Swap by Swap: A Three-Helix Minibinder Meets a Cofactor Biosynthesis Protein

The target is the dinitrogenase iron-molybdenum cofactor biosynthesis protein from Eubacteriales, possibly just one domain of it. Its name ties it to nitrogenase, the enzyme that turns nitrogen gas into ammonia.

Target sequence: MTYRVALASSDGIVVNRHFGKSEKFQIYEVNDEHEAKFIEERENTPSCQEFEHSEEALLKTIKVIKDCRVVFVSRIGAGAYDELRRHGIEAFEMVREVNEIIEKLKKTNIKYLS

The starting binder has 71 residues folded as three helices. Helix 1 mixes greasy residues with acidic ones, a loop rich in acids follows, and helices 2 and 3 complete the bundle.

Starting binder sequence: NVRLIMPTIVFEVFLEFDDELDDEEAEAAFKYMHEVMREYYENFGANFDAEEFRSYLRRKLRAWLREYRQQ

Co-folded model of the target and the binder:
Amino acid sequence: MTYRVALASSDGIVVNRHFGKSEKFQIYEVNDEHEAKFIEERENTPSCQEFEHSEEALLKTIKVIKDCRVVFVSRIGAGAYDELRRHGIEAFEMVREVNEIIEKLKKTNIKYLS
Amino acid sequence: NVRLIMPTIVFEVFLEFDDELDDEEAEAAFKYMHEVMREYYENFGANFDAEEFRSYLRRKLRAWLREYRQQ
């Protein structure tokens, strides 16, 4: 089984961005044979801005990562979390190194991530 | 949001847990941690305390691993 992981990171090294403010997502592909690989960095127009938060902007951000089963962010609001779950995407809040997360994901099975 | 916080805690405890686990042990441990999470939520859901859950999970995982390795 192979699945994709999105990580909200400004530098590709640390998960350090709020979901609604992330301009970049790192995309990894992980399988249950203890393998993972970097796929690409995806650009995104942030959905959470000073005084306009729209469902349209949220849905556009979700579309950027719609092929992913999980996303790691430093923070996420309840509304965005609920919308991600409606799209089959599980979110985790943590400030950790991308490599640390990926190495541990290689030792898991996606069916236990939710 | 308990539905976000509890799975995040499970993954955080898994991240910090000793890397001496082999791949089969790691998969079994992660599965067990989710069972502990579900049981804990059934007992304390409305009165959830993140630090208490984290401490409980660490204790359960350590005890589980000890027994797992004795077999």

How does it sit on the target? The model can't say with confidence, so no starting contact can be trusted. Every structure and every binding outcome here is computed; none of it is a laboratory result. Each step below tries a swap on the parent, meaning the best design so far.

1. Leu15 sits on helix 1, and with no reliable pose we can't say what it touches. Is Leu15 to Ile likely to strengthen binding? No, it probably weakens it, so the starting design remains the parent. The variant has no dependable pose either, which leaves the result without a structural explanation. Both side chains are greasy; only their shape differs.

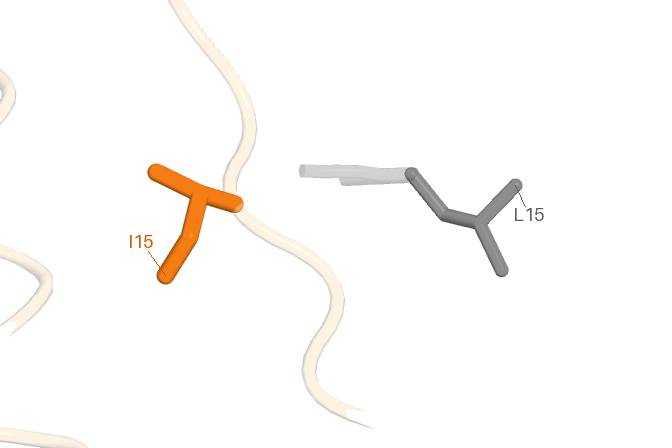
Close-up of Leu15 to Ile, old side chain gray and new one orange; target residues would be blue, but none is close enough to be drawn. Only one of the repeated predictions is pictured each time, with dashes for its possible hydrogen bonds; the discussion ignores those that don't recur across predictions.

2. Now two swaps together: Asp19 to Ala in the loop after helix 1, and Lys31 to Arg on helix 2. Neither old residue has a trustworthy contact. I'm curious whether the pair leaves the target bound more firmly than the parent does. No, less firmly, by prediction, and the parent stays. The first swap removes a negative charge and the second keeps a positive one, but without a pose neither can be blamed.

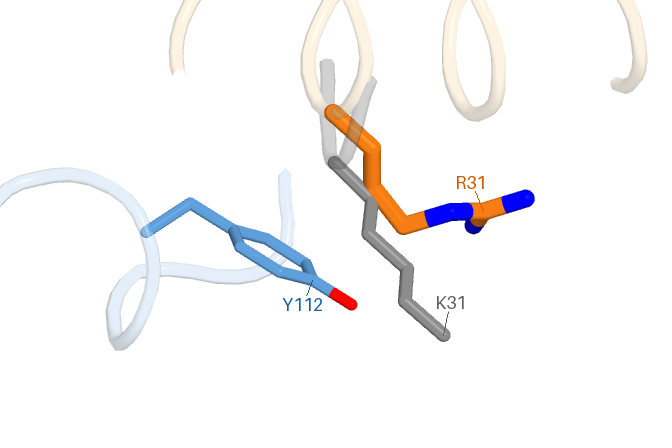
Close-up of Lys31 to Arg, with target residue Tyr112 drawn.

3. Hey, Pro7 to Ala plus Thr8 to Ser, both on helix 1: good idea or bad idea for binding? The old residues again offer no reliable contacts. Good idea: predicted affinity rises, and this double variant becomes the parent. Ala7 now rests against the target's Phe92, and the Ser8 side chain hydrogen-bonds to the backbone of the target's Glu93. Proline fits awkwardly inside a helix and alanine fits easily, which may help, though the two swaps can't be separated.

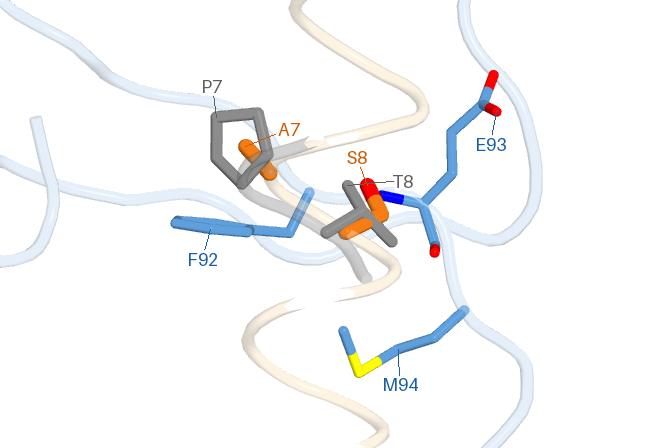
Close-up of Pro7 to Ala and Thr8 to Ser, with target residues Phe92, Glu93 and Met94 drawn.

4. In the new parent, the binder's Phe11 nestles among the target's Phe72, Phe92, Met94, Ile101, Leu105 and Leu113, while its neighbour Glu12 lies against Met94. Tell me whether Phe11 to Asn with Glu12 to Arg leaves the binder binding better or worse. Much worse, according to the model, so the parent is unchanged. The confident pose disappears. Polar asparagine is probably a poor match for such a greasy pocket, but the arginine may share the blame.

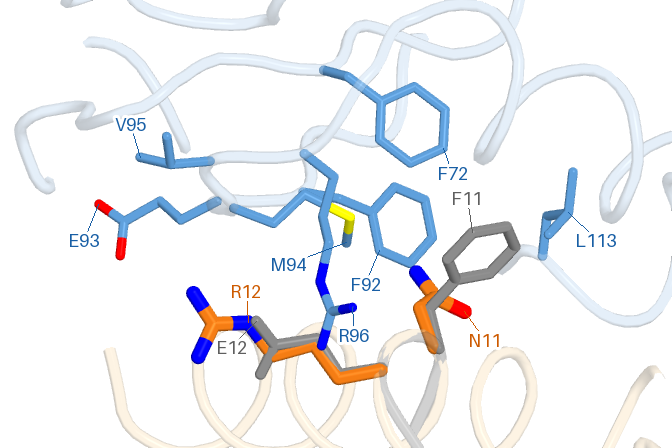
Close-up of Phe11 to Asn and Glu12 to Arg, with target residues Phe72, Phe92, Glu93, Met94, Val95, Arg96 and Leu113 drawn.

5. Phe14, on helix 1, leans on the target's Lys104. Phe30, on helix 2, covers Thr108, Tyr112 and Leu113. Are Phe14 to Gln and Phe30 to Met together likely to strengthen binding? No, they probably weaken it a great deal, and the parent stays. No reliable pose survives. Two aromatic rings are gone at once, a plausible reason, but the trial doesn't show which one matters more.

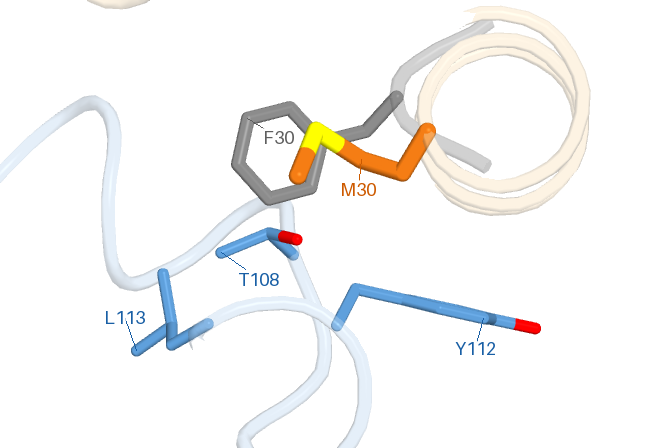
Close-up of Phe30 to Met, with target residues Thr108, Tyr112 and Leu113 drawn.

6. Leu4, near the start of helix 1, touches the target's Ile76, Tyr81 and Glu93. Does Leu4 to Ile hold the target more firmly than the parent does? No, less firmly, the model predicts, and the parent stays. Ile4 keeps Tyr81 and Glu93 but loses Ile76. Elsewhere, the binder's Arg3 lets go of Arg85 and Glu12 lets go of Met94. Isoleucine is just as greasy, so its different shape is the likelier problem.

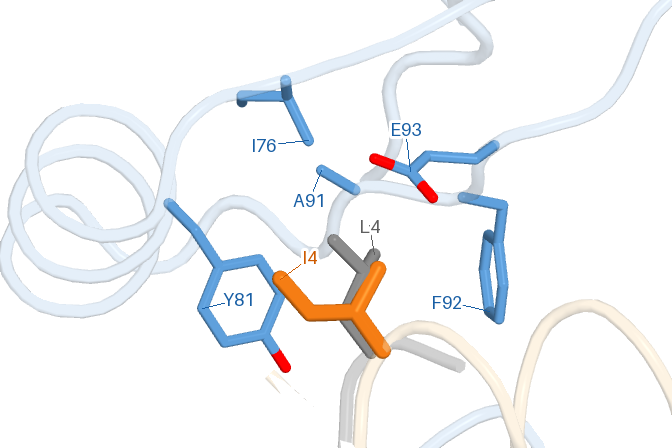
Close-up of Leu4 to Ile, with target residues Ile76, Tyr81, Ala91, Phe92 and Glu93 drawn.

7. Same position, same three contacts, new side chain. Hey, Leu4 to Ser: good idea or bad idea? Bad idea; predicted binding drops sharply, and the parent is kept. The model no longer places the binder with confidence. Serine is small and polar, so it probably can't replace the greasy contact leucine makes.

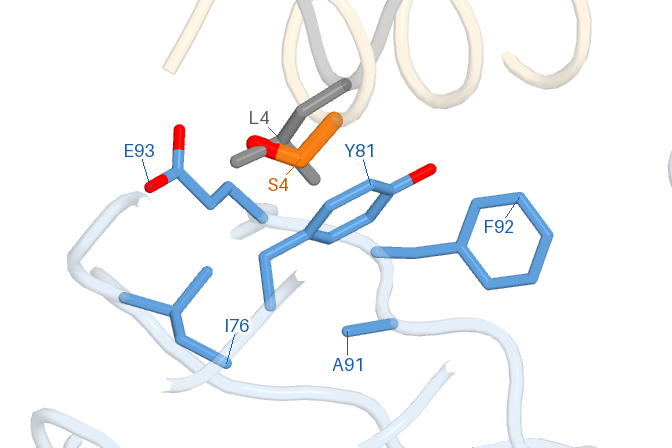
Close-up of Leu4 to Ser, with target residues Ile76, Tyr81, Ala91, Phe92 and Glu93 drawn.

8. Leu4 is changed once more, to Phe, and this time Leu15 to Met comes with it. In the parent, Leu15 lies along the target's Arg96, Glu100, Ile101 and Lys104. Is the binder better or worse for the pair? Far worse, by prediction, and the parent stands. Neither new residue has a dependable contact. All the side chains involved are greasy, so a misfit in size or shape is possible, at either position or both.

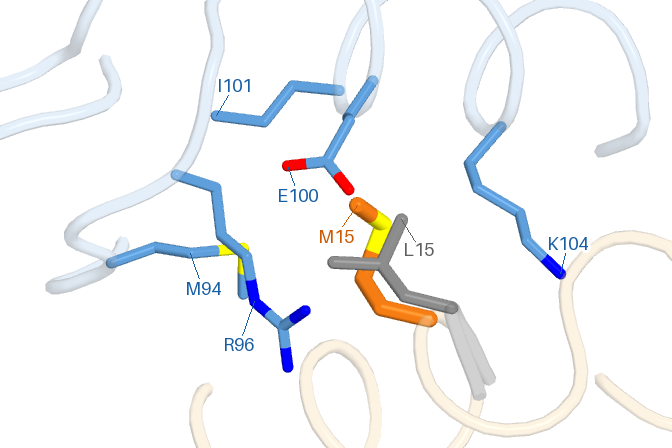
Close-up of Leu15 to Met, with target residues Met94, Arg96, Glu100, Ile101 and Lys104 drawn.

9. Glu51 is on helix 3 and has no steady contact with the target. Is Glu51 to Asp likely to strengthen binding? Yes, likely, and the variant becomes the parent. Asp51 doesn't touch the target either. The one gain is at a distance, where the backbone of the binder's Leu15 now hydrogen-bonds to Lys104. How a swap on helix 3 would bring that about, the contacts don't say.

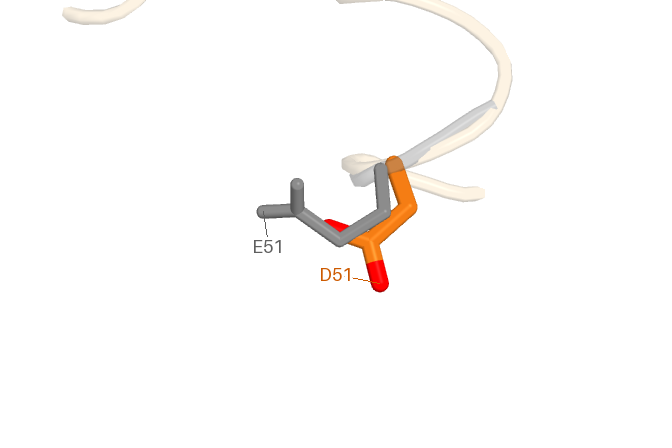
Close-up of Glu51 to Asp; no target residue is close enough to be drawn.

10. Back to Leu4, still against the target's Ile76, Tyr81 and Glu93. I'd like your view on whether Leu4 to Met grips more firmly than the parent. No, much less firmly, the model says, so the parent remains. Yet Met4 touches the same three residues. Methionine's chain is more flexible, which may cost something, but the contacts themselves leave the size of the drop unexplained.

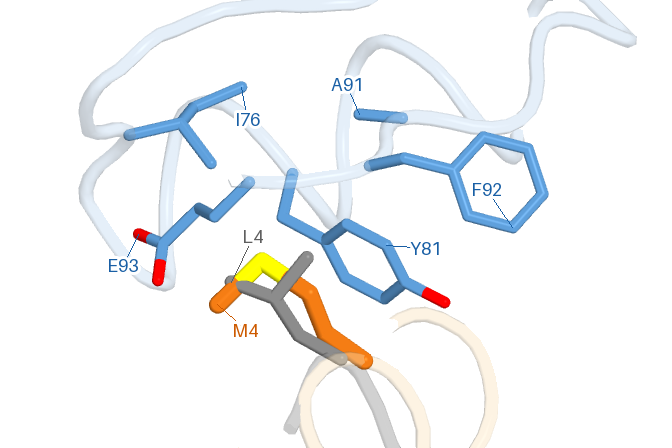
Close-up of Leu4 to Met, with target residues Ile76, Tyr81, Ala91, Phe92 and Glu93 drawn.

11. Phe14 makes a backbone hydrogen bond to the target's Lys104, and its ring rests on Lys104 and Thr108. Hey, Phe14 to Leu: good or bad for binding? Bad; predicted affinity falls, and the parent stays. Leu14 keeps the backbone bond but not the side-chain contacts. Next door, Leu15 loses Glu100 and its own backbone bond to Lys104. Contact is lost at both positions, and nothing shows which loss counts.

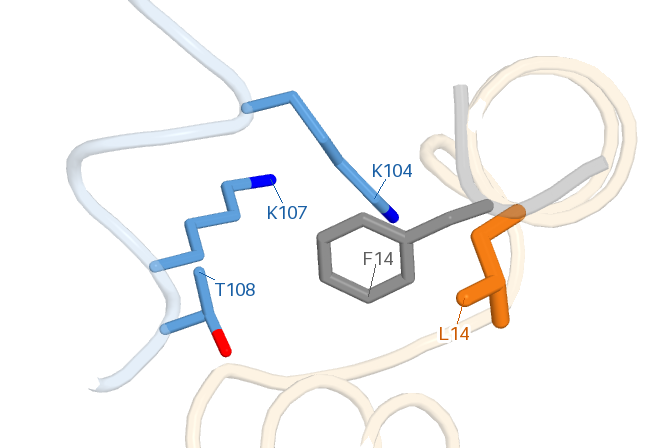
Close-up of Phe14 to Leu, with target residues Lys104, Lys107 and Thr108 drawn.

12. Ser8 lies against the target's Glu93, and its side chain hydrogen-bonds to that residue's backbone. Tell me whether Ser8 to Phe makes the binder better or worse. Worse, by prediction, so the parent is retained. Phe8 finds plenty of greasy company in the target's Tyr3, Val70, Phe92, Leu105 and Ile110, but the whole pose shifts. The binder's Asn1 loses Tyr81 and Leu4 loses Ile76. The bulky ring probably gains its contacts at its neighbours' expense.

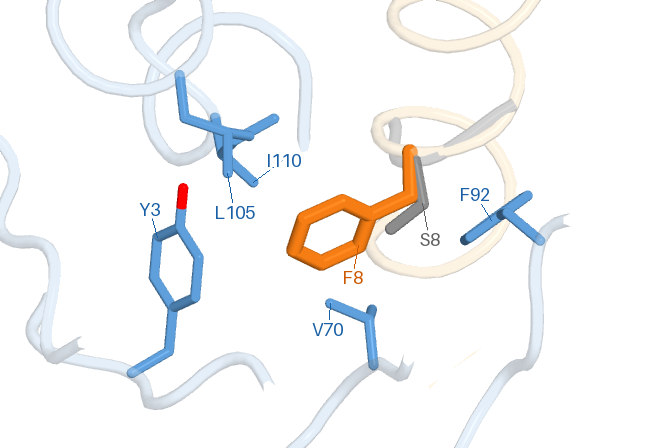
Close-up of Ser8 to Phe, with target residues Tyr3, Val70, Phe92, Leu105 and Ile110 drawn.

13. Leu15 to Ile returns, now in a different parent. Here Leu15 touches the target's Arg96, Glu100 and Lys104, with a backbone hydrogen bond to Lys104. Is the swap likely to strengthen binding this time? Yes, likely, and it is carried forward. Ile15 gives up the backbone bond but adds Ile101, and the binder's Glu16 now reaches Arg96. The extra greasy contact may help. The same swap looked unfavorable in step 1, so its value seems to depend on the surrounding design.

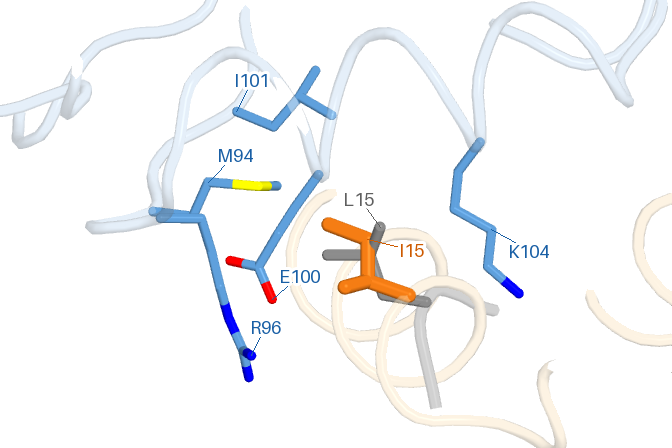
Close-up of Leu15 to Ile, with target residues Met94, Arg96, Glu100, Ile101 and Lys104 drawn.

14. Phe14 still has its backbone bond to Lys104 and its ring on Lys104 and Thr108; Glu20, in the loop, touches nothing steadily. Do Phe14 to Met and Glu20 to Asp together hold the target more firmly? Yes, more firmly, the model predicts, and the pair joins the parent. Met14 keeps only the backbone bond. Elsewhere, the binder's Glu27 gains a backbone bond with Lys107, its His34 trades the backbone of Tyr112 for that of Ser114, and Phe30 loses Leu113. These mixed changes don't clearly explain the gain.

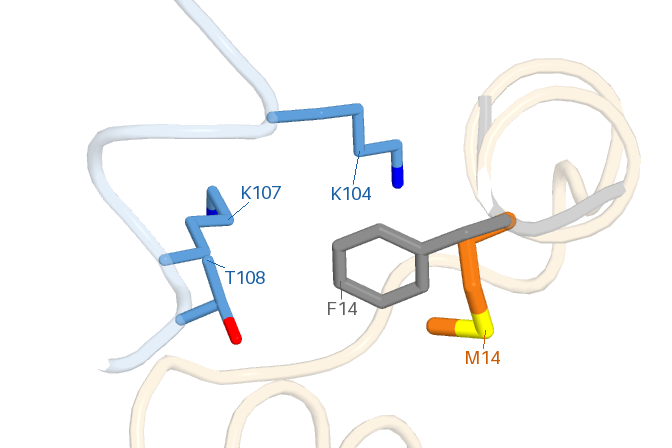
Close-up of Phe14 to Met, with target residues Lys104, Lys107 and Thr108 drawn.

15. Asp22 has no steady contact, while Asp23, opening helix 2, touches the target's His34 and forms a salt bridge with Lys107. Hey, Asp22 to Asn with Asp23 to Glu: good idea or bad? Bad; predicted binding drops steeply, and the parent stays. Glu23 hydrogen-bonds to the target's His34 but loses the salt bridge, which the binder's Asp18 picks up instead. Met14, Ile15 and Glu16 each lose a contact. Glutamate has the same charge but a longer chain, which may upset the fit, though Asn22 could contribute.

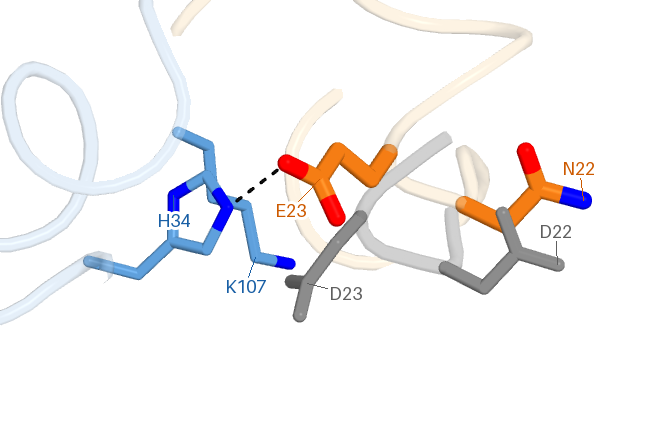
Close-up of Asp22 to Asn and Asp23 to Glu, with target residues His34 and Lys107 drawn.

16. Glu16 forms a salt bridge with the target's Arg96, and Glu27 shares a backbone-to-backbone hydrogen bond with Lys107. Do Glu16 to Leu and Glu27 to Arg leave the binder better or worse? Far worse, by prediction, and the parent is kept. Leu16 touches Arg96 and Glu100 without the salt bridge; Arg27 moves onto Tyr112 and loses the backbone bond. Replacing two acids beside a basic part of the target probably hurts, but the shares can't be divided.

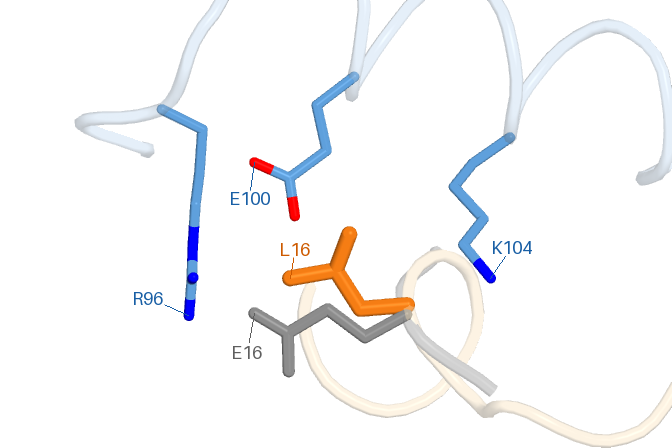
Close-up of Glu16 to Leu, with target residues Arg96, Glu100 and Lys104 drawn.

17. Leu4 now touches the target's Phe92 as well as Ile76, Tyr81 and Glu93, and Phe30 covers Thr108 and Tyr112. Are Leu4 to Ile and Phe30 to Trp likely to strengthen binding? No, they probably weaken it severely, and the parent stands. The confident pose is lost. Tryptophan is aromatic but larger than phenylalanine, so crowding is possible; the isoleucine may matter too.

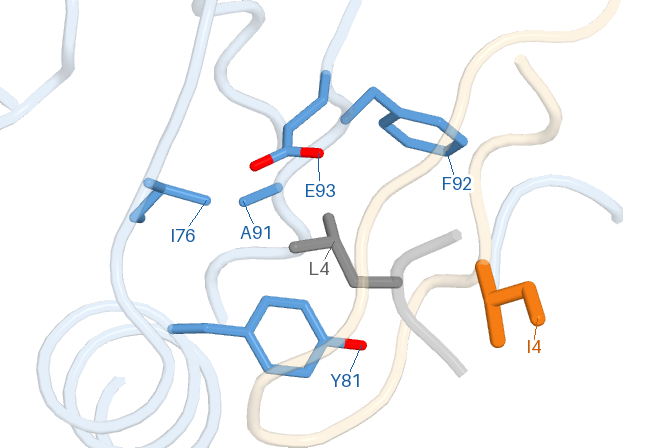
Close-up of Leu4 to Ile, with target residues Ile76, Tyr81, Ala91, Phe92 and Glu93 drawn.

The best design overall is therefore the parent formed at step 14. It is predicted to bind far better than the starting design, and its modelled interface is confident.

Final binder sequence: NVRLIMASIVFEVMIEFDDDLDDEEAEAAFKYMHEVMREYYENFGANFDADEFRSYLRRKLRAWLREYRQQ

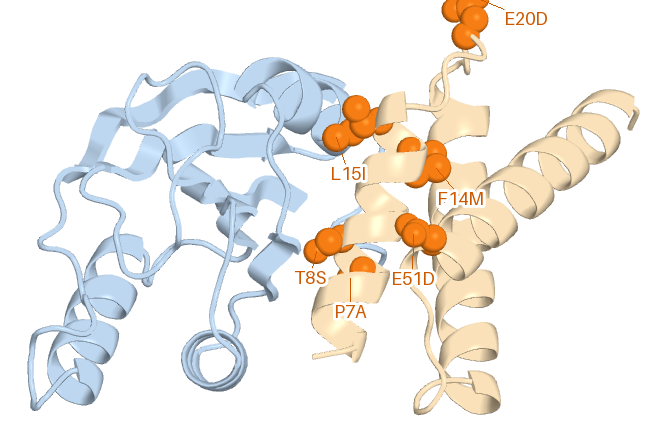
The whole final complex, target pale blue and binder pale orange, with the side chains that differ from the start as orange spheres.

What does this target want from a binder? The predictions favor a greasy face on helix 1, flanked by acids, with helix 2 adding a second patch.

Position 4 wants leucine, against Ile76, Tyr81, Phe92 and Glu93. Isoleucine, serine and methionine each lower the prediction on their own, and phenylalanine does so in a pair. Position 11 favors a large greasy side chain such as phenylalanine, in the pocket around Phe72, Phe92 and Leu105, although its one test came with a second swap. Position 8 suits small, polar serine, since bulky phenylalanine shifts the pose. Position 15 takes isoleucine in the later design but not in the first. Position 14 accepts methionine, at least alongside Asp20, while leucine alone does worse. Position 30 is best left as phenylalanine, though both alternatives were tested only in pairs.

Charge matters too. Glu12 and Glu16 pair with the target's Arg96, Asp23 pairs with Lys107, and Arg3 pairs with Glu90 despite having Arg85 nearby. The predictions favor keeping acids near Arg96 and Lys107, though the swaps there were never tested singly.

What to avoid, then, is polar side chains in the greasy pocket, bulk at position 8, and loss of negative charge beside the basic residues. Two cautions remain: similar contacts don't guarantee a similar prediction, as Leu4 to Met shows, and a swap that fails in one parent may succeed in another, as Leu15 to Ile shows.